# Fitting a nanobody to a site of mixed polarity on an amidohydrolase-related protein

A surface that mixes charged groups, exposed backbone and hydrocarbon makes competing demands on a binder. Nonpolar patches gain from being covered, whereas polar groups give up water on burial and need new partners in return. The site considered here, on an amidohydrolase-related domain-containing protein from Halomonadaceae, presents all three kinds of chemistry to a nanobody. Every structure and binding outcome below is a computer prediction, not a measurement.

Target sequence: MSKIVDAHAHVFTHQCQFANNPRHCPSYEAPLTTYLDLLDRWGIAHGVLVQPSFLGTHNDYLMECLRRHPKRLRGVAVLDPRVDDDELDEMETLGIQGSRLNWIGRTVDALQASQWRDLFCRLESRRWHVEIQAEGNTLLSILDLLAQWELDLVIDHFGRPKDNAWRDPVIDRLCEGKESQRYWVKCSAPYRSQGDGLSDVSKRLLESLGPHRLMWGSDWPWTEHEHLYSYEKALHDIGQWIPESELEQVTSETARRFYGFDG

Starting nanobody: QVKLEESGGGLVQAGGSLRLSCAASGRTFSIYWNGWFRQTPGKERELVAAINPALGRTHYADSVKGRFTISRDNAKSTVYLQMNSLKPEDTAVYYCAALDIKSFKFYWGPGTQVTVSS

Co-folded model of the target and the binder:
């Protein structure tokens, strides 16, 4: 019986330091204890905690959570490009091997600055992955930029497609590019996409990338969409998107291998 | 294809006990998770207890901790809910649910009424 992995969730409390001028700031808490209760409630073996955008580079709570549960949890941080190697070493020992770029509504020009290019070199040499929350032309531009390095790239929420599966330029790039072997896709958060037909997007991704490149995430606590979604819906949705023969790979084996939960 | 059928409901005095059973048939070897939900008129269904045999874990709603026990007999493909120290507020229709790991489809039983009189 395979152990299910929730490859994408967020935790935060009111005691966390929040970023300046976030696009959204929740009025409620999503503490670790509540998340672990959900995992226990639904029989989920592991979770991957992703630093929420509204906490910026203040990864202290993420790191505390990983310190408390090193066998059950892994993490993805949000990094200041000037982060020193000692901080990266500490994060790595806690089970962080990736950094998330939150590039909704931002231009790719900032990522071409020397400090960012230096960070990407350091991530490459550490074999850390880069996880990308972006959409449309911005996502395409980030993929073009990151092709300069040998980085594993994790694409959030199906790449947030804006068109049907067979006309969306992001889906074309993920499926048909020379670099497609470096992509992993999180099948999560349907409410963050503007396009209908995520089952068709999933079908295309499966045919091109294979199920060993797709992984499920709940996106708990569904910021800005709490009234539309639930953990039960997240479990139901992955079953709608992925054929029965591929579900064990997508809900378990891909993330266990990628995040090192095999023990 | 999993089919669930509850039994064991009925009328009981406050402080009493009932044992609910949920028999599963069909593709039962792929049931990953079982739960008992309850629903009172005008309210949303609430998870009461859950069991995941692969992880060896059980979970209970705060309102029933210490009074209810979920268990599973794998040989009989049957899940039980032992309900002790019953209170009038436990009155509800109780539904058995299962999650099939092969399809990630939820299956539900038709429900059984539990009525706790004061």
């Amino acid at each position: 019986m395979s152990k299910i992995v929730d490859a994408h969730a967020h935790v935060f409390t009111h005691q966390c330091q929040f970023a300046n001028n976030p696009r959204h700031c929740p009025s409620y808490e999503a503490p670790l204890t509540t998340y672990l209760d959900l995992l226990d409630r639904w029989g989920i073996a592991h979770g991957v905690l992703v630093q929420p955008s509204f906490l910026g580079t203040h990864n202290d709570y993420l790191m505390e959570c990983l310190r408390r549960h090193p066998k059950r949890l892994r993490g993805v941080a949000v990094l200041d490009p000037r982060v020193d190697d000692d901080e990266l070493d500490e994060m790595e020992t806690l089970g962080i091997q990736g950094s998330r770029l939150n590039w909704i509504g931002r231009t790719v020009d900032a990522l071409q600055a020397s400090q960012w290019r230096d960070l990407f070199c350091r991530l490459e040499s550490r074999r850390w992955h880069v996880e990308i929350q972006a959409e449309g032309n911005t996502l395409l531009s980030i993929l073009d930029l990151l092709a300069q390095w040998e980085l594993d790239l994790v694409i959030d929420h199906f790449g947030r497609p804006k068109d049907n599966a067979w006309r969306d330029p992001v889906i074309d790039r993920l499926c048909e590019g020379k670099e497609s072997q470096r992509y992993w896709v999180k099948c999560s958060a349907p409410y963050r996409s503007q396009g209908d037909g995520l089952s068709d997007v999933s079908k295309r991704l499966l045919e091109s990338l294979g199920p060993h490149r797709l992984m499920w995430g709940s996106d708990w606590p569904w910021t800005e969409h709490e009234h539309l979604y639930s953990y039960e819906k997240a479990l139901h949705d992955i079953g709608q998107w992925i054929p029965e023969s591929e579900l064990e790979q997508v809900t378990s084996e891909t993330a266990r291998r990628f995040y090192g939960f095999d023990g | 294809q999993v089919k669930l059928e509850e039994s064991g409901g009925g009328l009981v005095q406050a402080g009493g006990s009932l044992r609910l059973s949920c028999a599963a048939s069909g593709r039962t070897f792929s049931i990953y998770w079982n739960g008992w939900f309850r629903q009172t008129p005008g309210k949303e269904r609430e998870l009461v207890a859950a069991i995941n045999p692969a992880l060896g874990r059980t979970h209970y709603a705060d309102s029933v901790k210490g009074r209810f026990t979920i268990s599973r007999d794998n040989a009989k493909s049957t899940v039980y809910l032992q309900m002790n120290s019953l209170k009038p507020e436990d009155t509800a229709v109780y539904y058995c649910a299962a999650l099939d790991i092969k399809s990630f489809k939820f299956y539900w039983g038709p429900g059984t009424q539990v009525t706790v009189s004061s």

Residues are numbered sequentially along each chain, without an antibody numbering scheme. On the target, a helix bearing Asp37, Asp40, Arg41 and Trp42 runs into a loop at Gly43, near the N-terminal Met1 and Ile4. Further helices supply nonpolar Leu235, Ile238 and Leu247 and acidic Glu232 and Glu244. The nanobody's CDR1 and CDR2 loops mainly meet the first region, and CDR3 the second. Each round mutates the working design, the best nanobody so far, and is judged against it.

## 1. Ala54Ser/Lys102Glu/Phe104Leu

In CDR2, Ala54 rests against target Met1. In CDR3, Lys102 grazes target Glu244 and Leu247, while Phe104 lies among target Ile4, Leu235, Ile238, Leu247 and Thr251. For the triple variant, the predicted strength of binding persists, and the working design is unchanged.

Ser54 finds no steady partner, Glu102 remains peripheral, and Leu104 keeps only target Leu247. The nanobody shifts, losing the salt bridge from its Arg27 to target Glu244 and the contacts of its Tyr32 with target Met1 and Ile4. In exchange, framework Phe37 and Leu47 reach target Trp42, and binder Asn52 hydrogen-bonds to the backbone of target Asp40. These gains may offset the losses.

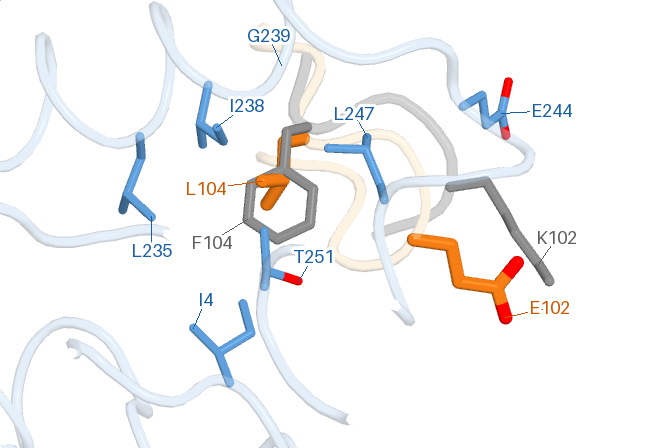
Phe104Leu and Lys102Glu beside target Ile4, Leu235, Ile238, Glu244 and Leu247, with old side chains gray, new ones orange and target residues blue. Each close-up shows one of several predicted models, with close polar atoms joined by dashes; the text goes by what most predictions agree on, which may be fewer bonds.

## 2. Ser103Asn

Ser103 of CDR3 sits against target Glu244. The modelled interface after Ser103Asn is plausibly less stable, and serine stays.

Asn103 still meets Glu244, and binder Leu99 gains target Trp42. However, the Arg27 salt bridge disappears, as do Tyr32's contacts with target Met1 and Ile4. The larger amide may nudge CDR3 enough to disturb CDR1.

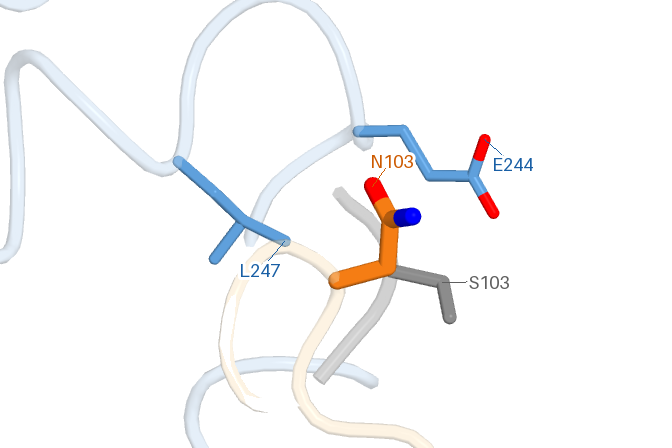
Ser103Asn beside target Glu244 and Leu247.

## 3. Phe29Ser/Asn52Ser/Ala54Gly

Phe29 of CDR1 only brushes target Met1. In CDR2, Asn52 lies against target Gly43, and Ala54 against Met1. Together the mutations leave the nanobody a stronger binder in prediction, and all three enter the working design.

Ser29 has no lasting contact, while Ser52 and Gly54 just skim Gly43 and Met1, respectively. The new contacts therefore do not explain the gain. Smaller residues might let the loops settle more comfortably, but no single mutation can be credited.

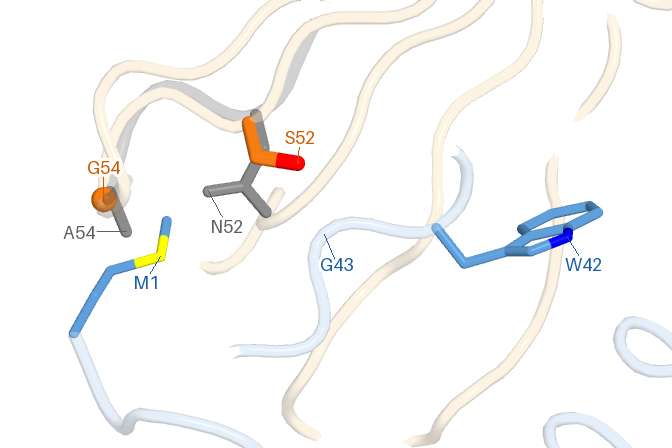
Asn52Ser and Ala54Gly near target Met1, Trp42 and Gly43.

## 4. Asn34Met

Asn34 of CDR1 makes no steady contact with the target. For the Asn34Met variant, the computed strength of binding shrinks, so asparagine is retained.

Methionine makes no such contact either, leaving the loss without an explanation at the interface. An effect on the support of CDR1, directly beside binder Trp33, is possible.

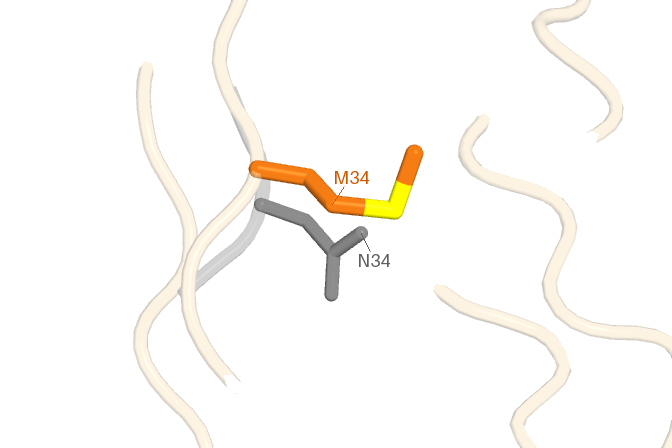
Asn34Met, with no target residue close enough to be drawn.

## 5. Ser52Leu

Ser52 of CDR2 lies at the fringe of target Gly43. The predicted interface after Ser52Leu is plausibly as stable as before, and the working design keeps serine.

Leu52 now presses against Gly43, while binder Leu55 trades target Gly43 and Ala45 for Met1. Binder Tyr32 gains target Ser2, and binder Phe106 gains target His236. The two leucines appear to compete for one surface, so the extra hydrocarbon rearranges the packing without net benefit.

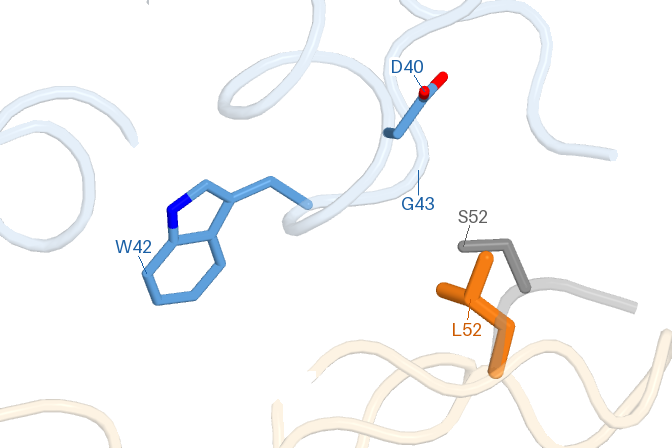
Ser52Leu beside target Asp40, Trp42 and Gly43.

## 6. Arg57Thr

Arg57 of CDR2 forms a salt bridge with target Asp40 and also lies close to target Arg72. Arg57Thr leaves the nanobody a stronger predicted binder and is carried forward.

Thr57 has no steady target contact. A likely reading is that repulsion from Arg72, together with the cost of ordering and desolvating a long charged side chain, outweighs the attraction to Asp40. A salt bridge has to be judged along with the charges around it.

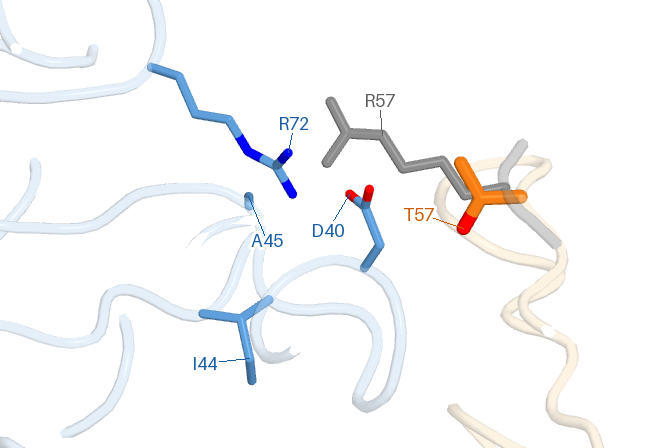
Arg57Thr near target Asp40, Ile44, Ala45 and Arg72.

## 7. Asn34Met/Lys102Arg/Ser103Thr

Asn34 stands clear of the target, Lys102 skims target Glu244 and Leu247, and Ser103 abuts Glu244. For this variant, the expected strength of binding shrinks, and none of the mutations is kept.

Arg102 forms a salt bridge with Glu244, Thr103 stays against that same residue, and Met34 remains out of contact. Since Asn34Met is unfavorable alone, it may account for the decline. The new ion pair does not rescue the combination, although its own worth is unresolved.

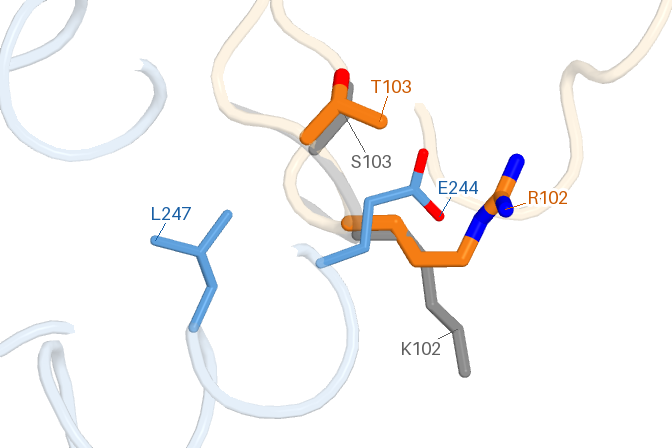
Ser103Thr and Lys102Arg beside target Glu244 and Leu247.

## 8. Trp33Thr/His59Trp/Ser103Asn

Trp33 of CDR1 hydrogen-bonds to the backbone of target Arg41 and leans on target Trp42. His59 of CDR2 hydrogen-bonds to target Asp37 and lies along Asp37, Asp40 and Arg41, while Ser103 meets target Glu244. The modelled interface after these mutations is plausibly far less stable, and they are set aside.

Thr33 and Asn103 keep their predecessors' partners, but Trp59 retains only Arg41. The nanobody moves, its Phe37 reaching target Glu232 and its Leu99 target Trp42, while its Tyr32 loses target Ile4 and Gly43. A bulky indole may fit poorly where histidine serves Asp37, though Ser103Asn is already a liability and the causes cannot be separated.

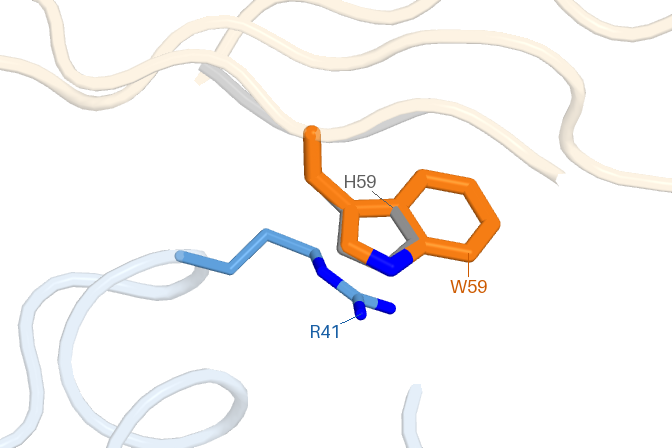
His59Trp beside target Arg41, with the old binder laid onto the new pose.

## 9. Tyr32Leu/His59Tyr/Lys102His

Tyr32 of CDR1 covers target Ile4 and Gly43 and hydrogen-bonds to the Gly43 backbone. His59 bonds to target Asp37, and Lys102 borders target Glu244 and Leu247. The mutations leave the nanobody a much weaker binder in the model, so the working design stands.

Leu32 keeps only Ile4. Tyr59 touches target Asp37 and Arg41 without the hydrogen bond, and His102 stays peripheral. The loss of polar anchoring at both ends of the target's Asp37–Gly43 stretch is a probable cause.

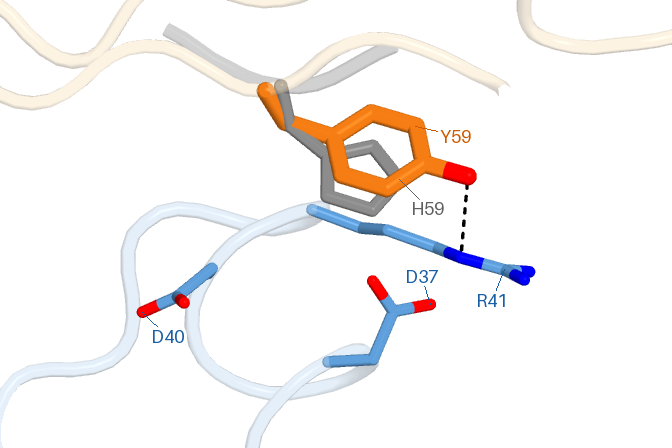
His59Tyr beside target Asp37, Asp40 and Arg41.

## 10. Ala50Asp/Lys102His/Ser103Arg

Ala50 of CDR2 lightly touches target Arg41. Lys102 grazes target Glu244 and Leu247, and Ser103 adjoins Glu244. For this variant, the predicted strength of binding shrinks sharply, and it is not adopted.

Asp50 forms a salt bridge with Arg41, and Arg103 with Glu244, while His102 just reaches Leu247. The pose changes much as in round 8, and the hydrogen bonds from binder Tyr32 and Trp33 to the target backbone are lost, along with Tyr32's contact with target Ile4. Accommodating the new ion pairs seems to pull CDR1 out of register.

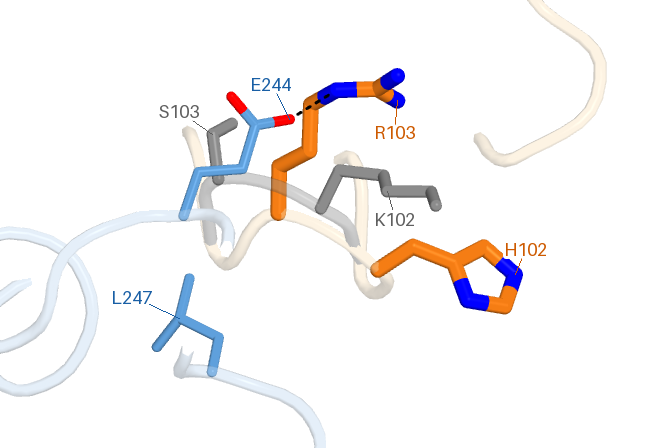
Ser103Arg and Lys102His beside target Glu244 and Leu247.

## 11. Phe104Trp

Phe104 occupies the largely nonpolar patch formed by target Ile4, Leu235, Ile238, Leu247 and Thr251. The computed interface after Phe104Trp is plausibly less stable, and phenylalanine remains.

Trp104 keeps most of these neighbors, adds target Gly239, and exchanges packing against Leu235 for a hydrogen bond to its backbone. Binder Phe106 loses target Glu232. The indole may be too large to sit here without displacing nearby CDR3 residues.

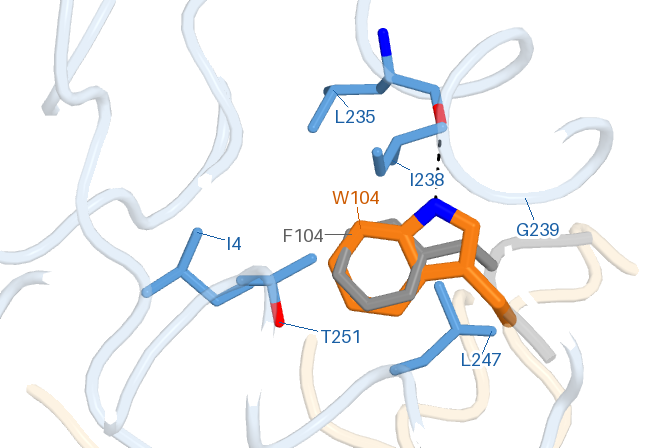
Phe104Trp among target Ile4, Leu235, Ile238, Gly239, Leu247 and Thr251.

## 12. Ala50Glu/Gly54Val/His59Tyr

Within CDR2, Ala50 and Gly54 make glancing contact with target Arg41 and Met1, respectively, and His59 bonds to target Asp37. The mutations leave the nanobody a far weaker predicted binder and are discarded.

The variant cannot be placed reliably on the target, so its contacts are unknown. Enlarging three residues of one loop may crowd it, but this is conjecture.

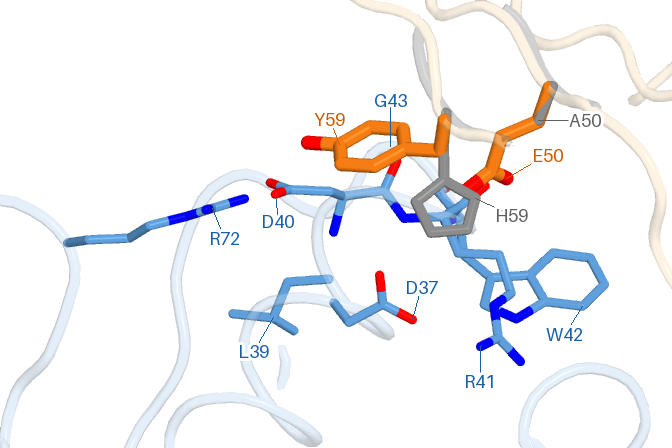
His59Tyr and Ala50Glu near target Asp37, Asp40 and Arg41, with the variant laid onto the earlier design's pose.

## 13. Arg27Pro/Trp33Phe/Leu55Ile

In the working design, Arg27 of CDR1 only grazes target Glu244. Trp33 engages the target's Arg41 backbone and Trp42, and Leu55 of CDR2 spans target Gly43, Ile44 and Ala45. For this variant, the modelled strength of binding shrinks greatly, and nothing is carried forward.

Pro27 and Ile55 have no steady contacts. Phe33 keeps Trp42 but loses the hydrogen bond, consistent with a side chain that lacks a donor. Binder Tyr32 also loses its bond to Gly43, and His59 its packing against target Asp37. Both loops appear to loosen, with no one mutation identifiable as the cause.

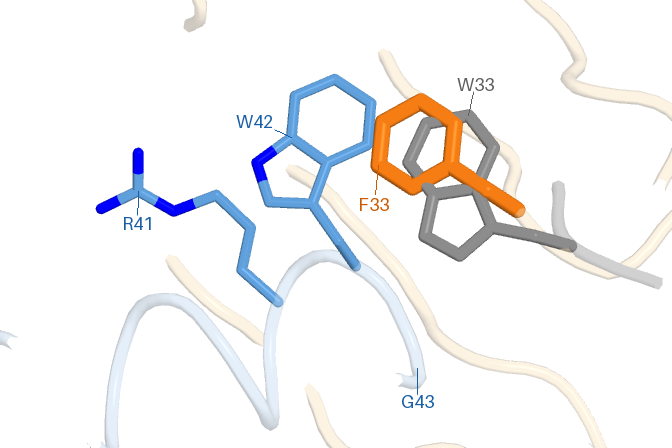
Trp33Phe beside target Arg41, Trp42 and Gly43.

## 14. Ser103Ile

Ser103 offers a small, polar side chain to target Glu244. The predicted interface after Ser103Ile is plausibly much less stable, so serine is kept.

Ile103 still touches Glu244, and binder Tyr32 no longer lies against target Gly43. Branched hydrocarbon probably shields the carboxylate from water without offering a partner. Since the variants carrying polar asparagine, threonine or arginine here also fare worse, size may matter as well.

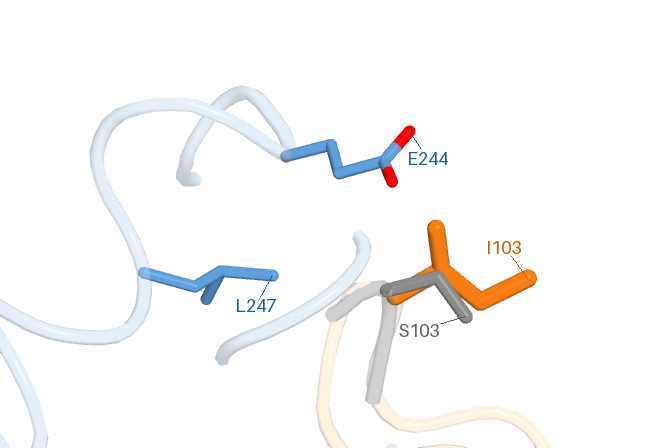
Ser103Ile beside target Glu244 and Leu247.

## 15. Tyr32Phe

Tyr32 lies over target Ile4 and Gly43, hydrogen-bonded to the latter's backbone. Tyr32Phe leaves the nanobody a weaker binder in prediction, and tyrosine stays.

Although only a hydroxyl is removed, Phe32 holds no steady target contact. Binder Leu55 also loses target Gly43 and Ala45, and His59 its packing against target Asp37. The hydroxyl apparently fixes the ring in place and helps align CDR2.

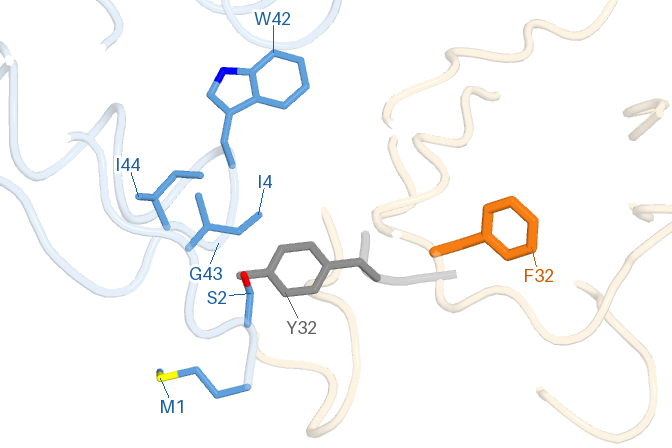
Tyr32Phe near target Met1, Ile4, Trp42 and Gly43.

## The resulting design

The best design is that of round 6, carrying Phe29Ser/Asn52Ser/Ala54Gly/Arg57Thr. It is predicted to bind far better than the starting nanobody, and its interface is modelled with confidence.

Final nanobody: QVKLEESGGGLVQAGGSLRLSCAASGRTSSIYWNGWFRQTPGKERELVAAISPGLGTTHYADSVKGRFTISRDNAKSTVYLQMNSLKPEDTAVYYCAALDIKSFKFYWGPGTQVTVSS

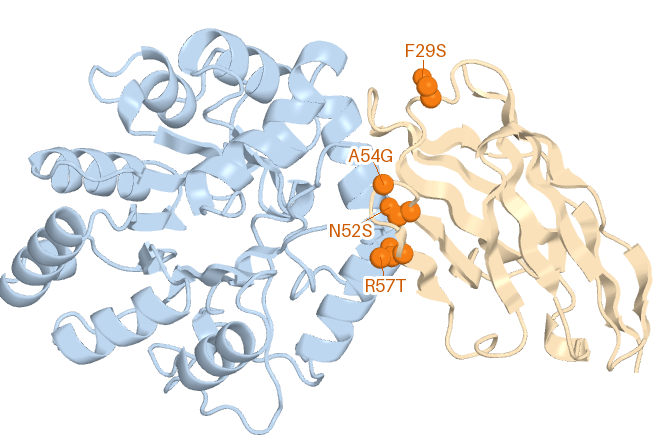
The final complex, with the target pale blue, the binder pale orange and side chains that differ from the start shown as orange spheres.

## What this target asks of a binder

Along the target's Asp37–Ala45 stretch, the predictions favor side chains that combine packing with a well-placed hydrogen bond. Binder Tyr32 serves the Gly43 backbone, Trp33 the Arg41 backbone and His59 the Asp37 side chain. The evidence is most direct for the tyrosine hydroxyl, as the other two are only mutated in combinations. Binder Leu47 adds nonpolar contact with target Arg41, and Leu55 with the Gly43–Ala45 loop.

In CDR3, Ile101 meets target Ile4, and Phe106 meets target Trp42, Glu232 and Leu235. Phe104 fills the patch around target Ile238 and Leu247, where tryptophan is disfavored and leucine is tolerated in one combination with a shifted pose. Beside target Glu244, the predictions favor small, polar serine at binder position 103.

At the rim, the favored design has small residues at binder positions 29, 52 and 54, although 52 also accepts leucine, and uncharged threonine at 57. The predictions argue against a positive charge near target Arg72, methionine at binder position 34, bulk at 103, and new salt bridges that come at the expense of CDR1's hydrogen bonds to the target backbone.